# Side-chain changes in a nanobody against a Pseudomonas DUF1311 protein

The target was a DUF1311 domain-containing protein from Pseudomonas.

Target sequence: MRKPLLATLFTSLLWSTVAPAEPTYIEKMTGLPAICSIDAIEQQTKVWGAERKYGEGSKPWSEAFHHRLDVVRVCVDDAKSKGKALYKAETDRLPQLKSELANMYVSWLGYLDHLIDDDRDAYLRVYEHSANQLKAQIDSM

Starting nanobody, numbered sequentially along the chain: EVQLVESGGGLVQTGDSLRLSCAASGSSFPLFAMAWFRQAPGKQRELVARVDIDGEPKYADFAKVRFTISRDTAKQTVYLQMSSLRPEDTAVYYCAVVYLFHLYWGQGTQVTVSS

The predicted pose of the binder on its target:
Amino acid sequence: MRKPLLATLFTSLLWSTVAPAEPTYIEKMTGLPAICSIDAIEQQTKVWGAERKYGEGSKPWSEAFHHRLDVVRVCVDDAKSKGKALYKAETDRLPQLKSELANMYVSWLGYLDHLIDDDRDAYLRVYEHSANQLKAQIDSM
Amino acid sequence: EVQLVESGGGLVQTGDSLRLSCAASGSSFPLFAMAWFRQAPGKQRELVARVDIDGEPKYADFAKVRFTISRDTAKQTVYLQMSSLRPEDTAVYYCAVVYLFHLYWGQGTQVTVSS
């Protein structure tokens, strides 16, 4: 549900320090995997703990390592489910941007699939580029 | 660039309450994910609680009953309300946030709970 008209009028009359507006589509999609980064760090500290106490390659270390992968996978799957719904809704709302939306969505899936991988930054750059392209099109409207 | 300012730590007695705050500056958007971690001397850093962009929380088992995480999107601030504090809660408490594509950490605020 959009904010009340009174809140909209308030923000249109004031300086750049007004309360944050509702997140844009790009911000929502970018934000969905963000919680998974927090969960990954939580589990990474447990992997480091097992490494310190039992050694790398030990059974407790291996269990912590694989648990981290599972926690992240579950979180990413949830984010993908939510993002798919947002993508479909945005494509219905802005059909003239179908190509840009599809580009961003495909790169977003790639980014999520590599969220905790060594090559994360390469996938992030592809996603970021496509998100910037979509933003430019939206802003020119 | 986001900068985080933690506050609300201190020395308290067993059974006391504290409210930690972490305010983000240099950000023009809602923070995407916010969390509190803690680290006691000689121990690994551990999650206390985290909250997503929709305000949905998750708690560590030790925190589920006694601690509450919340966020104020207008102030770009996350809070940790700690009740029924125990000596084992003594730690440096760190704010963590995800803004855009990056994770940011605060400097930490000390919480010391005496008997």

All structures and binding effects described here were computed, not measured, and may be mistaken.

## Serine in place of Ala35

The first candidate, with serine in place of Ala35 in the binder's CDR1, was predicted to leave binding about the same. Serine rested against the target's Ile38 just as alanine had, so a small hydroxyl seemed tolerable but unrewarded. The starting design remained the running best.

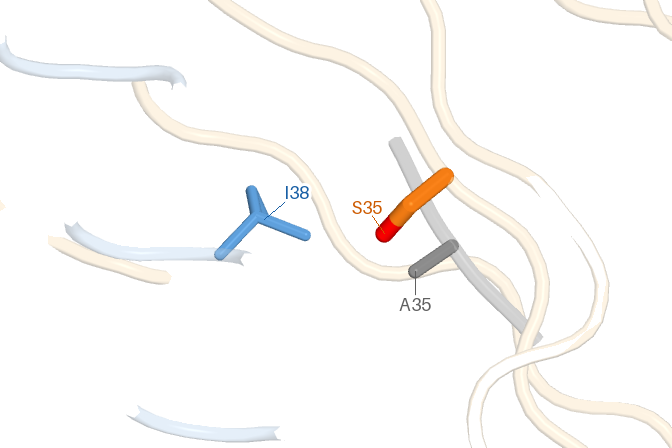
Serine in place of Ala35 beside target Ile38, with the old side chain gray, the new one orange and target residues blue. In every panel, a dashed line is a polar contact in that particular model; the discussion ignores those that don't recur across predictions.

## Leucine in place of Ala35

Leucine at the same CDR1 position was strongly disfavored by the calculation. No reliable pose emerged, so its contacts could not be read. Since alanine and serine both fitted against the target's Ile38, the likely problem was a lack of room. Ala35 stayed.

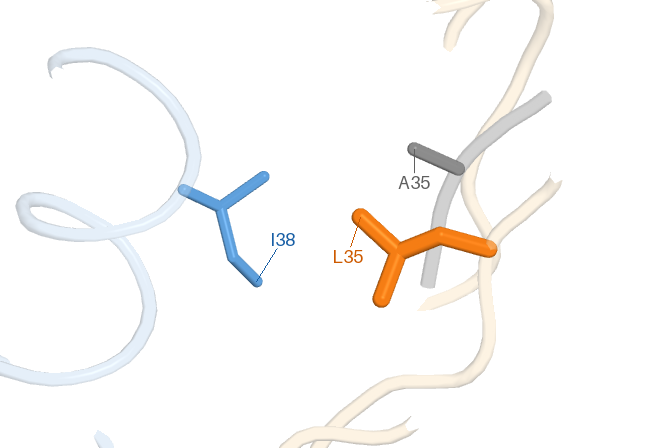
Leucine in place of Ala35, with target Ile38.

## Valine in place of Arg50

Putting valine in place of Arg50 in CDR2 was predicted to weaken binding greatly. Arginine had lain against the target's Ile35 and Ile38 while forming a salt bridge with Asp39. Valine kept the hydrophobic contacts but could not pair with the acid, and the binder's Lys58 also lost its salt bridge to target Glu42. This site appeared to need charge as well as packing, and arginine was retained.

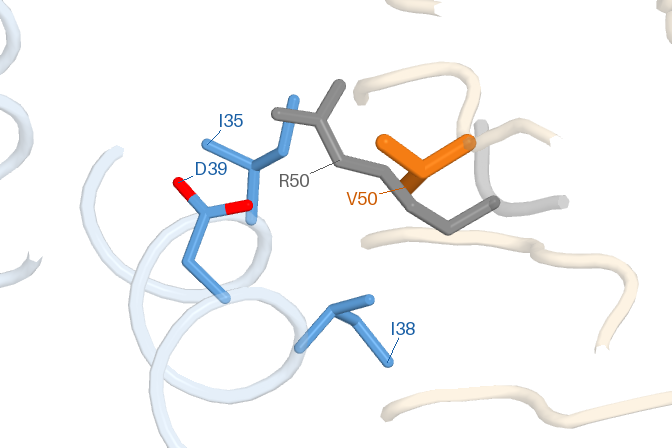
Valine in place of Arg50, with target Ile35, Ile38 and Asp39.

## Valine in place of Ala33

Valine in place of Ala33 in CDR1 was predicted to boost binding, and this candidate became the running best. It touched the same helical target residues as alanine, Ala34, Ile35 and Ile38, and its extra methyl groups probably filled that nonpolar patch more fully.

The surrounding contacts also changed. The binder's Pro30 and Phe32 reached the target's loop residue Pro23, and Phe32 exchanged target Thr30 for Lys28, while framework Trp105 left target Ile41. Some of the benefit may have come from this resettling of CDR1.

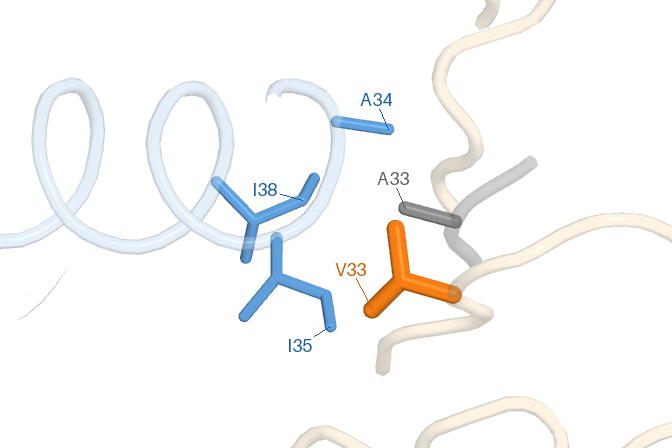
Valine in place of Ala33, with target Ala34, Ile35 and Ile38.

## Tyrosine in place of Phe101

The calculation heavily disfavored tyrosine in place of Phe101 in CDR3. Phenylalanine had nestled among the target's Thr30, Tyr111, Leu124 and Tyr127, with a backbone hydrogen bond to Arg120. Tyrosine preserved most of this but traded Tyr111 for Glu128, and the pose shifted, with CDR1 losing its contacts to target Pro20 and Pro23. The added hydroxyl may have been hard to accommodate in this largely nonpolar site. Phe101 was kept.

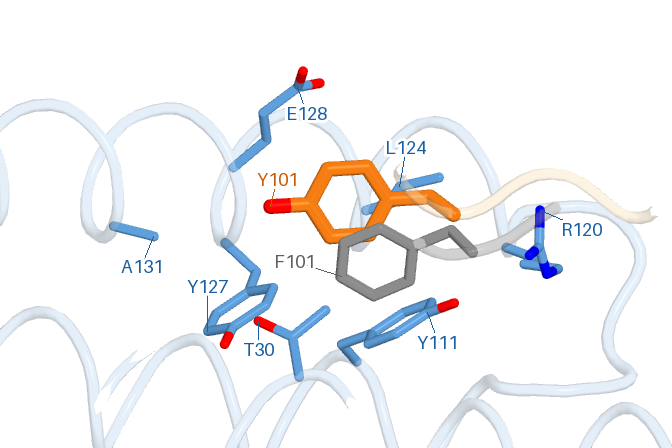
Tyrosine in place of Phe101, with target residues including Thr30, Tyr111, Arg120, Leu124, Tyr127 and Glu128.

## Threonine in place of Lys58

With threonine in place of Lys58 in CDR2, predicted binding diminished sharply. Lysine had formed salt bridges with the target's Asp39 and Glu42, whereas the short, neutral threonine made no lasting contact. Together with the result at binder position 50, this suggested that the acidic patch needed long, positively charged partners. The change was dropped.

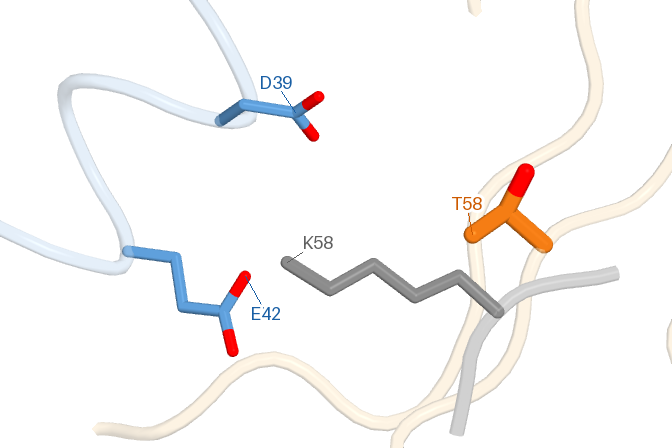
Threonine in place of Lys58, with target Asp39 and Glu42.

## Threonine in place of Pro30

Threonine in place of Pro30 in CDR1 was predicted to weaken binding. Proline had leaned on the target's Pro20 and Pro23, while threonine packed against Glu27 and hydrogen-bonded to it. Meanwhile the binder's Phe29 lost target Glu27, and Phe32 lost Pro23 and Lys28. The new bond apparently did not make up for the disturbed loop packing, and proline stayed.

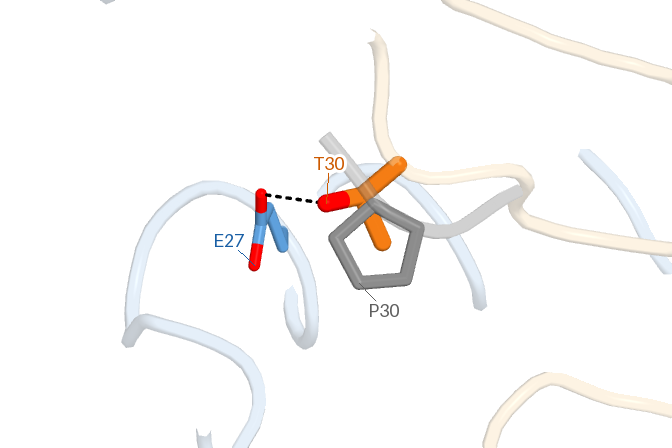
Threonine in place of Pro30 near target Glu27, with the old binder laid onto the new pose.

## Tyrosine in place of Phe32

A candidate with tyrosine in place of Phe32 in CDR1 was disfavored by the calculation. The ring still met the target's Glu27 and Gly31, but gave up Pro23 and Lys28 for Thr30, and the binder's Pro30 came away from the target loop. The hydroxyl gained no hydrogen bond to the target and may have displaced the ring. The running best was unchanged.

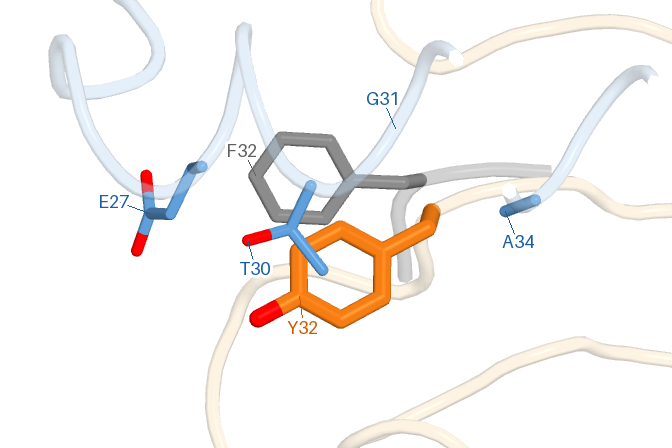
Tyrosine in place of Phe32 near target Glu27, Thr30, Gly31 and Ala34, with the old binder laid onto the new pose.

## Aspartate in place of Ser28

Aspartate in place of Ser28 in CDR1 was predicted to diminish binding severely. Serine had only grazed the target's Pro20, Ala21 and Glu27, and aspartate made no stable contact. The binder's Phe29 and Pro30 also lost their previous partners. Repulsion from target Glu27 was a plausible cause, though such faint original contacts did not explain the size of the effect. Serine was retained.

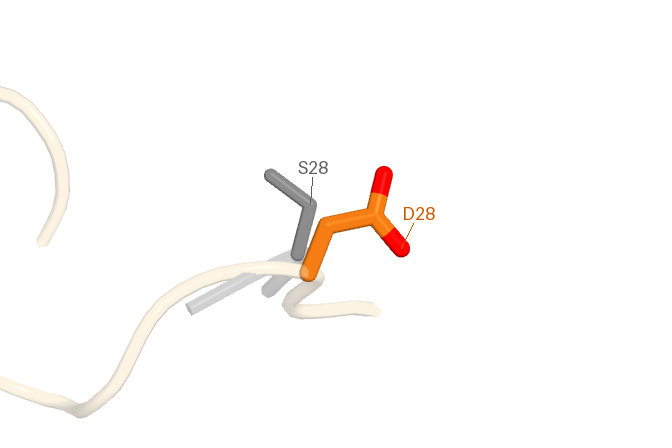
Aspartate in place of Ser28, with the old binder laid onto the new pose and no target residue close enough to draw.

## Arginine in place of Leu100

The calculation favored arginine in place of Leu100 in CDR3, and it joined Val33 in the running best. Leucine had just brushed the target's Thr30, and arginine lightly touched both Thr30 and Glu128. Elsewhere, binder Phe29 gained target Thr30, Pro30 exchanged Pro20 for Glu27, and Trp105 returned to Ile41. No salt bridge appeared at the new arginine, so the contacts left the cause uncertain. A positive charge near Glu128 may have suited this edge of the interface better than a scarcely used hydrophobic side chain.

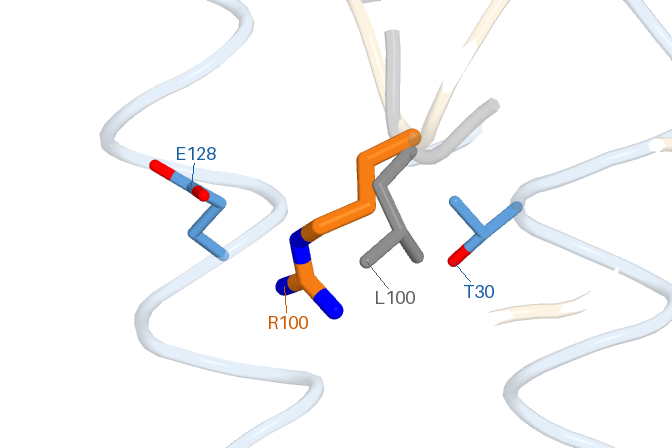
Arginine in place of Leu100, with target Thr30 and Glu128.

## Leucine in place of Pro30

Predicted binding weakened markedly with leucine in place of Pro30. Leucine touched the target's Pro23 and Glu27, as proline did in the running best, but the binder's Phe29 lost target Glu27 and Thr30, and Phe32 lost Pro23. Proline restricts the backbone, and its value here probably lay in positioning these neighbors. Leucine was not carried forward.

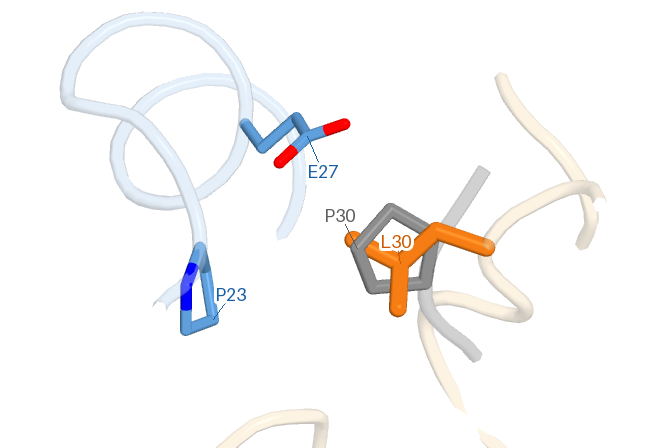
Leucine in place of Pro30, with target Pro23 and Glu27.

## Serine in place of Asp52

Serine in place of Asp52 in CDR2 was strongly disfavored by the calculation. Aspartate had made only glancing contact with the target's Ile35, and serine packed against it more fully. However, the binder's Phe29 left target Glu27 and Thr30, and Pro30 left Pro23. Aspartate may have supported the binder's loop arrangement, a role its own target contact would not reveal. It stayed.

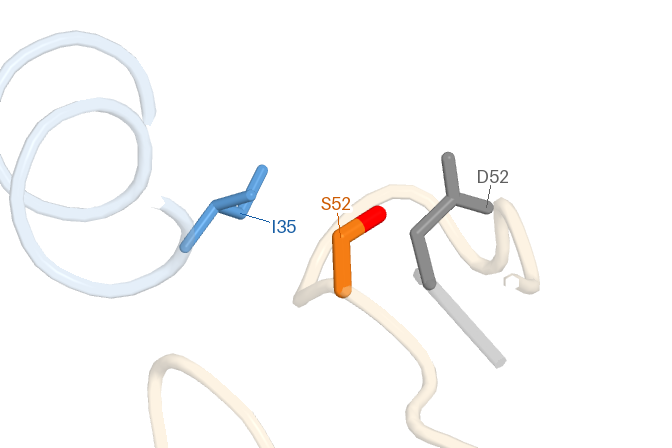
Serine in place of Asp52, with target Ile35.

## Arginine in place of Pro30

Arginine in place of Pro30 was predicted to diminish binding. It kept proline's contacts with the target's Pro23 and Glu27, adding a salt bridge to Glu27 and a hydrogen bond to the Ala21 backbone. Yet the binder's Phe29 and Phe32 lost the same contacts as with leucine. Attractive local chemistry seemed insufficient to offset a rearranged CDR1, and the running best stood.

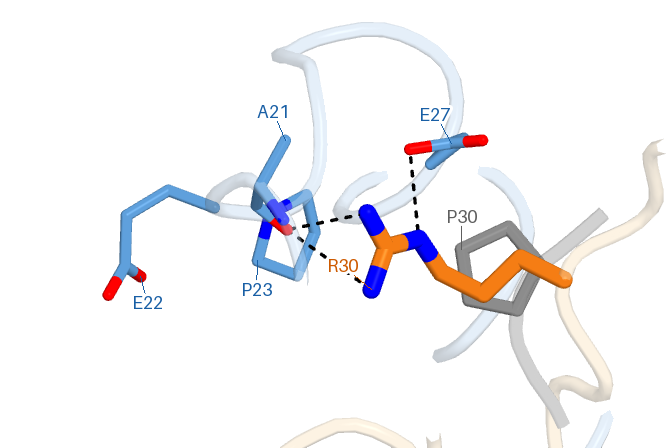
Arginine in place of Pro30, with target Ala21, Glu22, Pro23 and Glu27.

## Glutamate in place of Asp52

The calculation disfavored glutamate in place of Asp52 by a wide margin. The longer acid lay more fully against the target's Ile35, but binder Pro30 and Phe32 both lost target Pro23, and Phe29 lost Thr30. Keeping the charge was not enough. Taken with the serine result, this suggested that aspartate's length and charge mattered together, and it was kept.

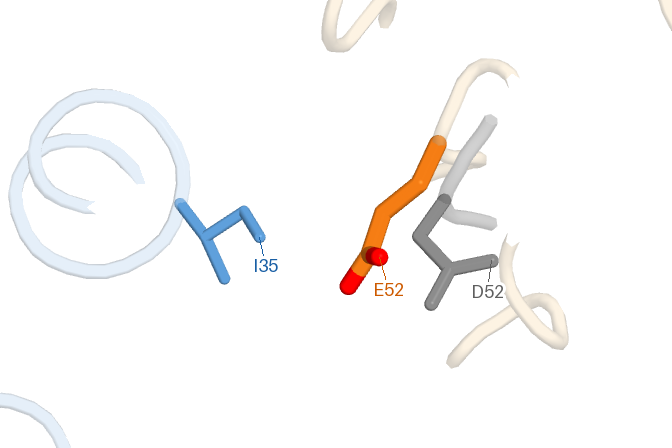
Glutamate in place of Asp52, with target Ile35.

## Asparagine in place of Pro30

With asparagine in place of Pro30, binding was predicted to weaken. Proline's packing on the target's Pro23 and Glu27 gave way to faint contact with Pro20 and Ala21. Binder Phe29 also lost target Thr30, and Trp105 lost Ile41. As with the other replacements, a less constrained CDR1 was a reasonable explanation, and proline remained.

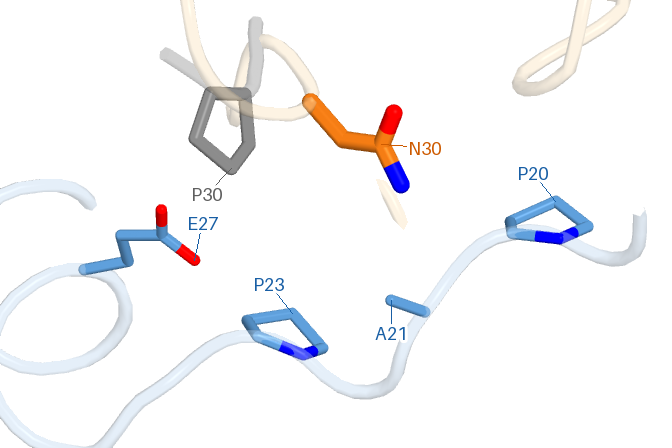
Asparagine in place of Pro30, with target Pro20, Ala21, Pro23 and Glu27.

## The resulting design and the target's preferences

The best design overall carried valine in place of Ala33 and arginine in place of Leu100. It was predicted to bind much more strongly than the starting nanobody, with a confidently modelled interface.

Final sequence: EVQLVESGGGLVQTGDSLRLSCAASGSSFPLFVMAWFRQAPGKQRELVARVDIDGEPKYADFAKVRFTISRDTAKQTVYLQMSSLRPEDTAVYYCAVVYRFHLYWGQGTQVTVSS

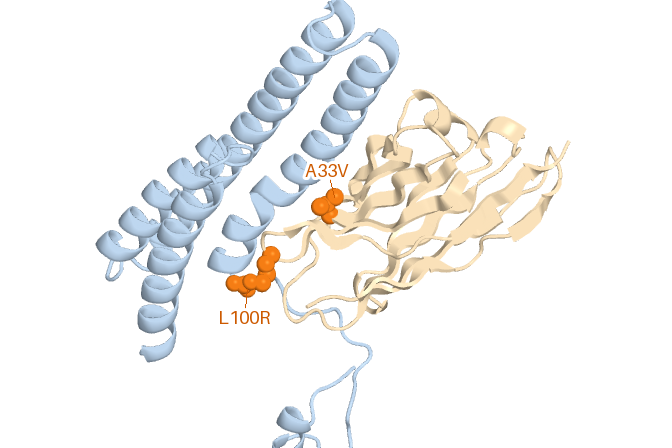
The whole final complex, with the target pale blue, the binder pale orange and the changed side chains, Val33 and Arg100, as orange spheres.

The predictions favored nonpolar cover for the target's Ala34, Ile35, Ile38 and Ile41, with valine at binder position 33 and a small residue at 35. Binder Phe37, Val98, Leu103 and Trp105 completed that surface, and framework Gln44 and Arg45 hydrogen-bonded to target Arg52 and Thr45, though none of these was varied.

The target's Asp39 and Glu42 were best served by the long, positive side chains of binder Arg50 and Lys58. Phenylalanine was preferred at binder position 101, among target Tyr111, Leu124 and Tyr127, and at 32, beside target Pro23 and Lys28. Arginine was favored over leucine at binder position 100, near target Glu128.

On the binder, the calculation argued against bulk at 35, short neutral residues at 50 or 58, tyrosine at 32 or 101, and aspartate at 28. It also favored leaving Pro30 and Asp52 alone, since every replacement tried was predicted to weaken binding, even those that made new contacts of their own.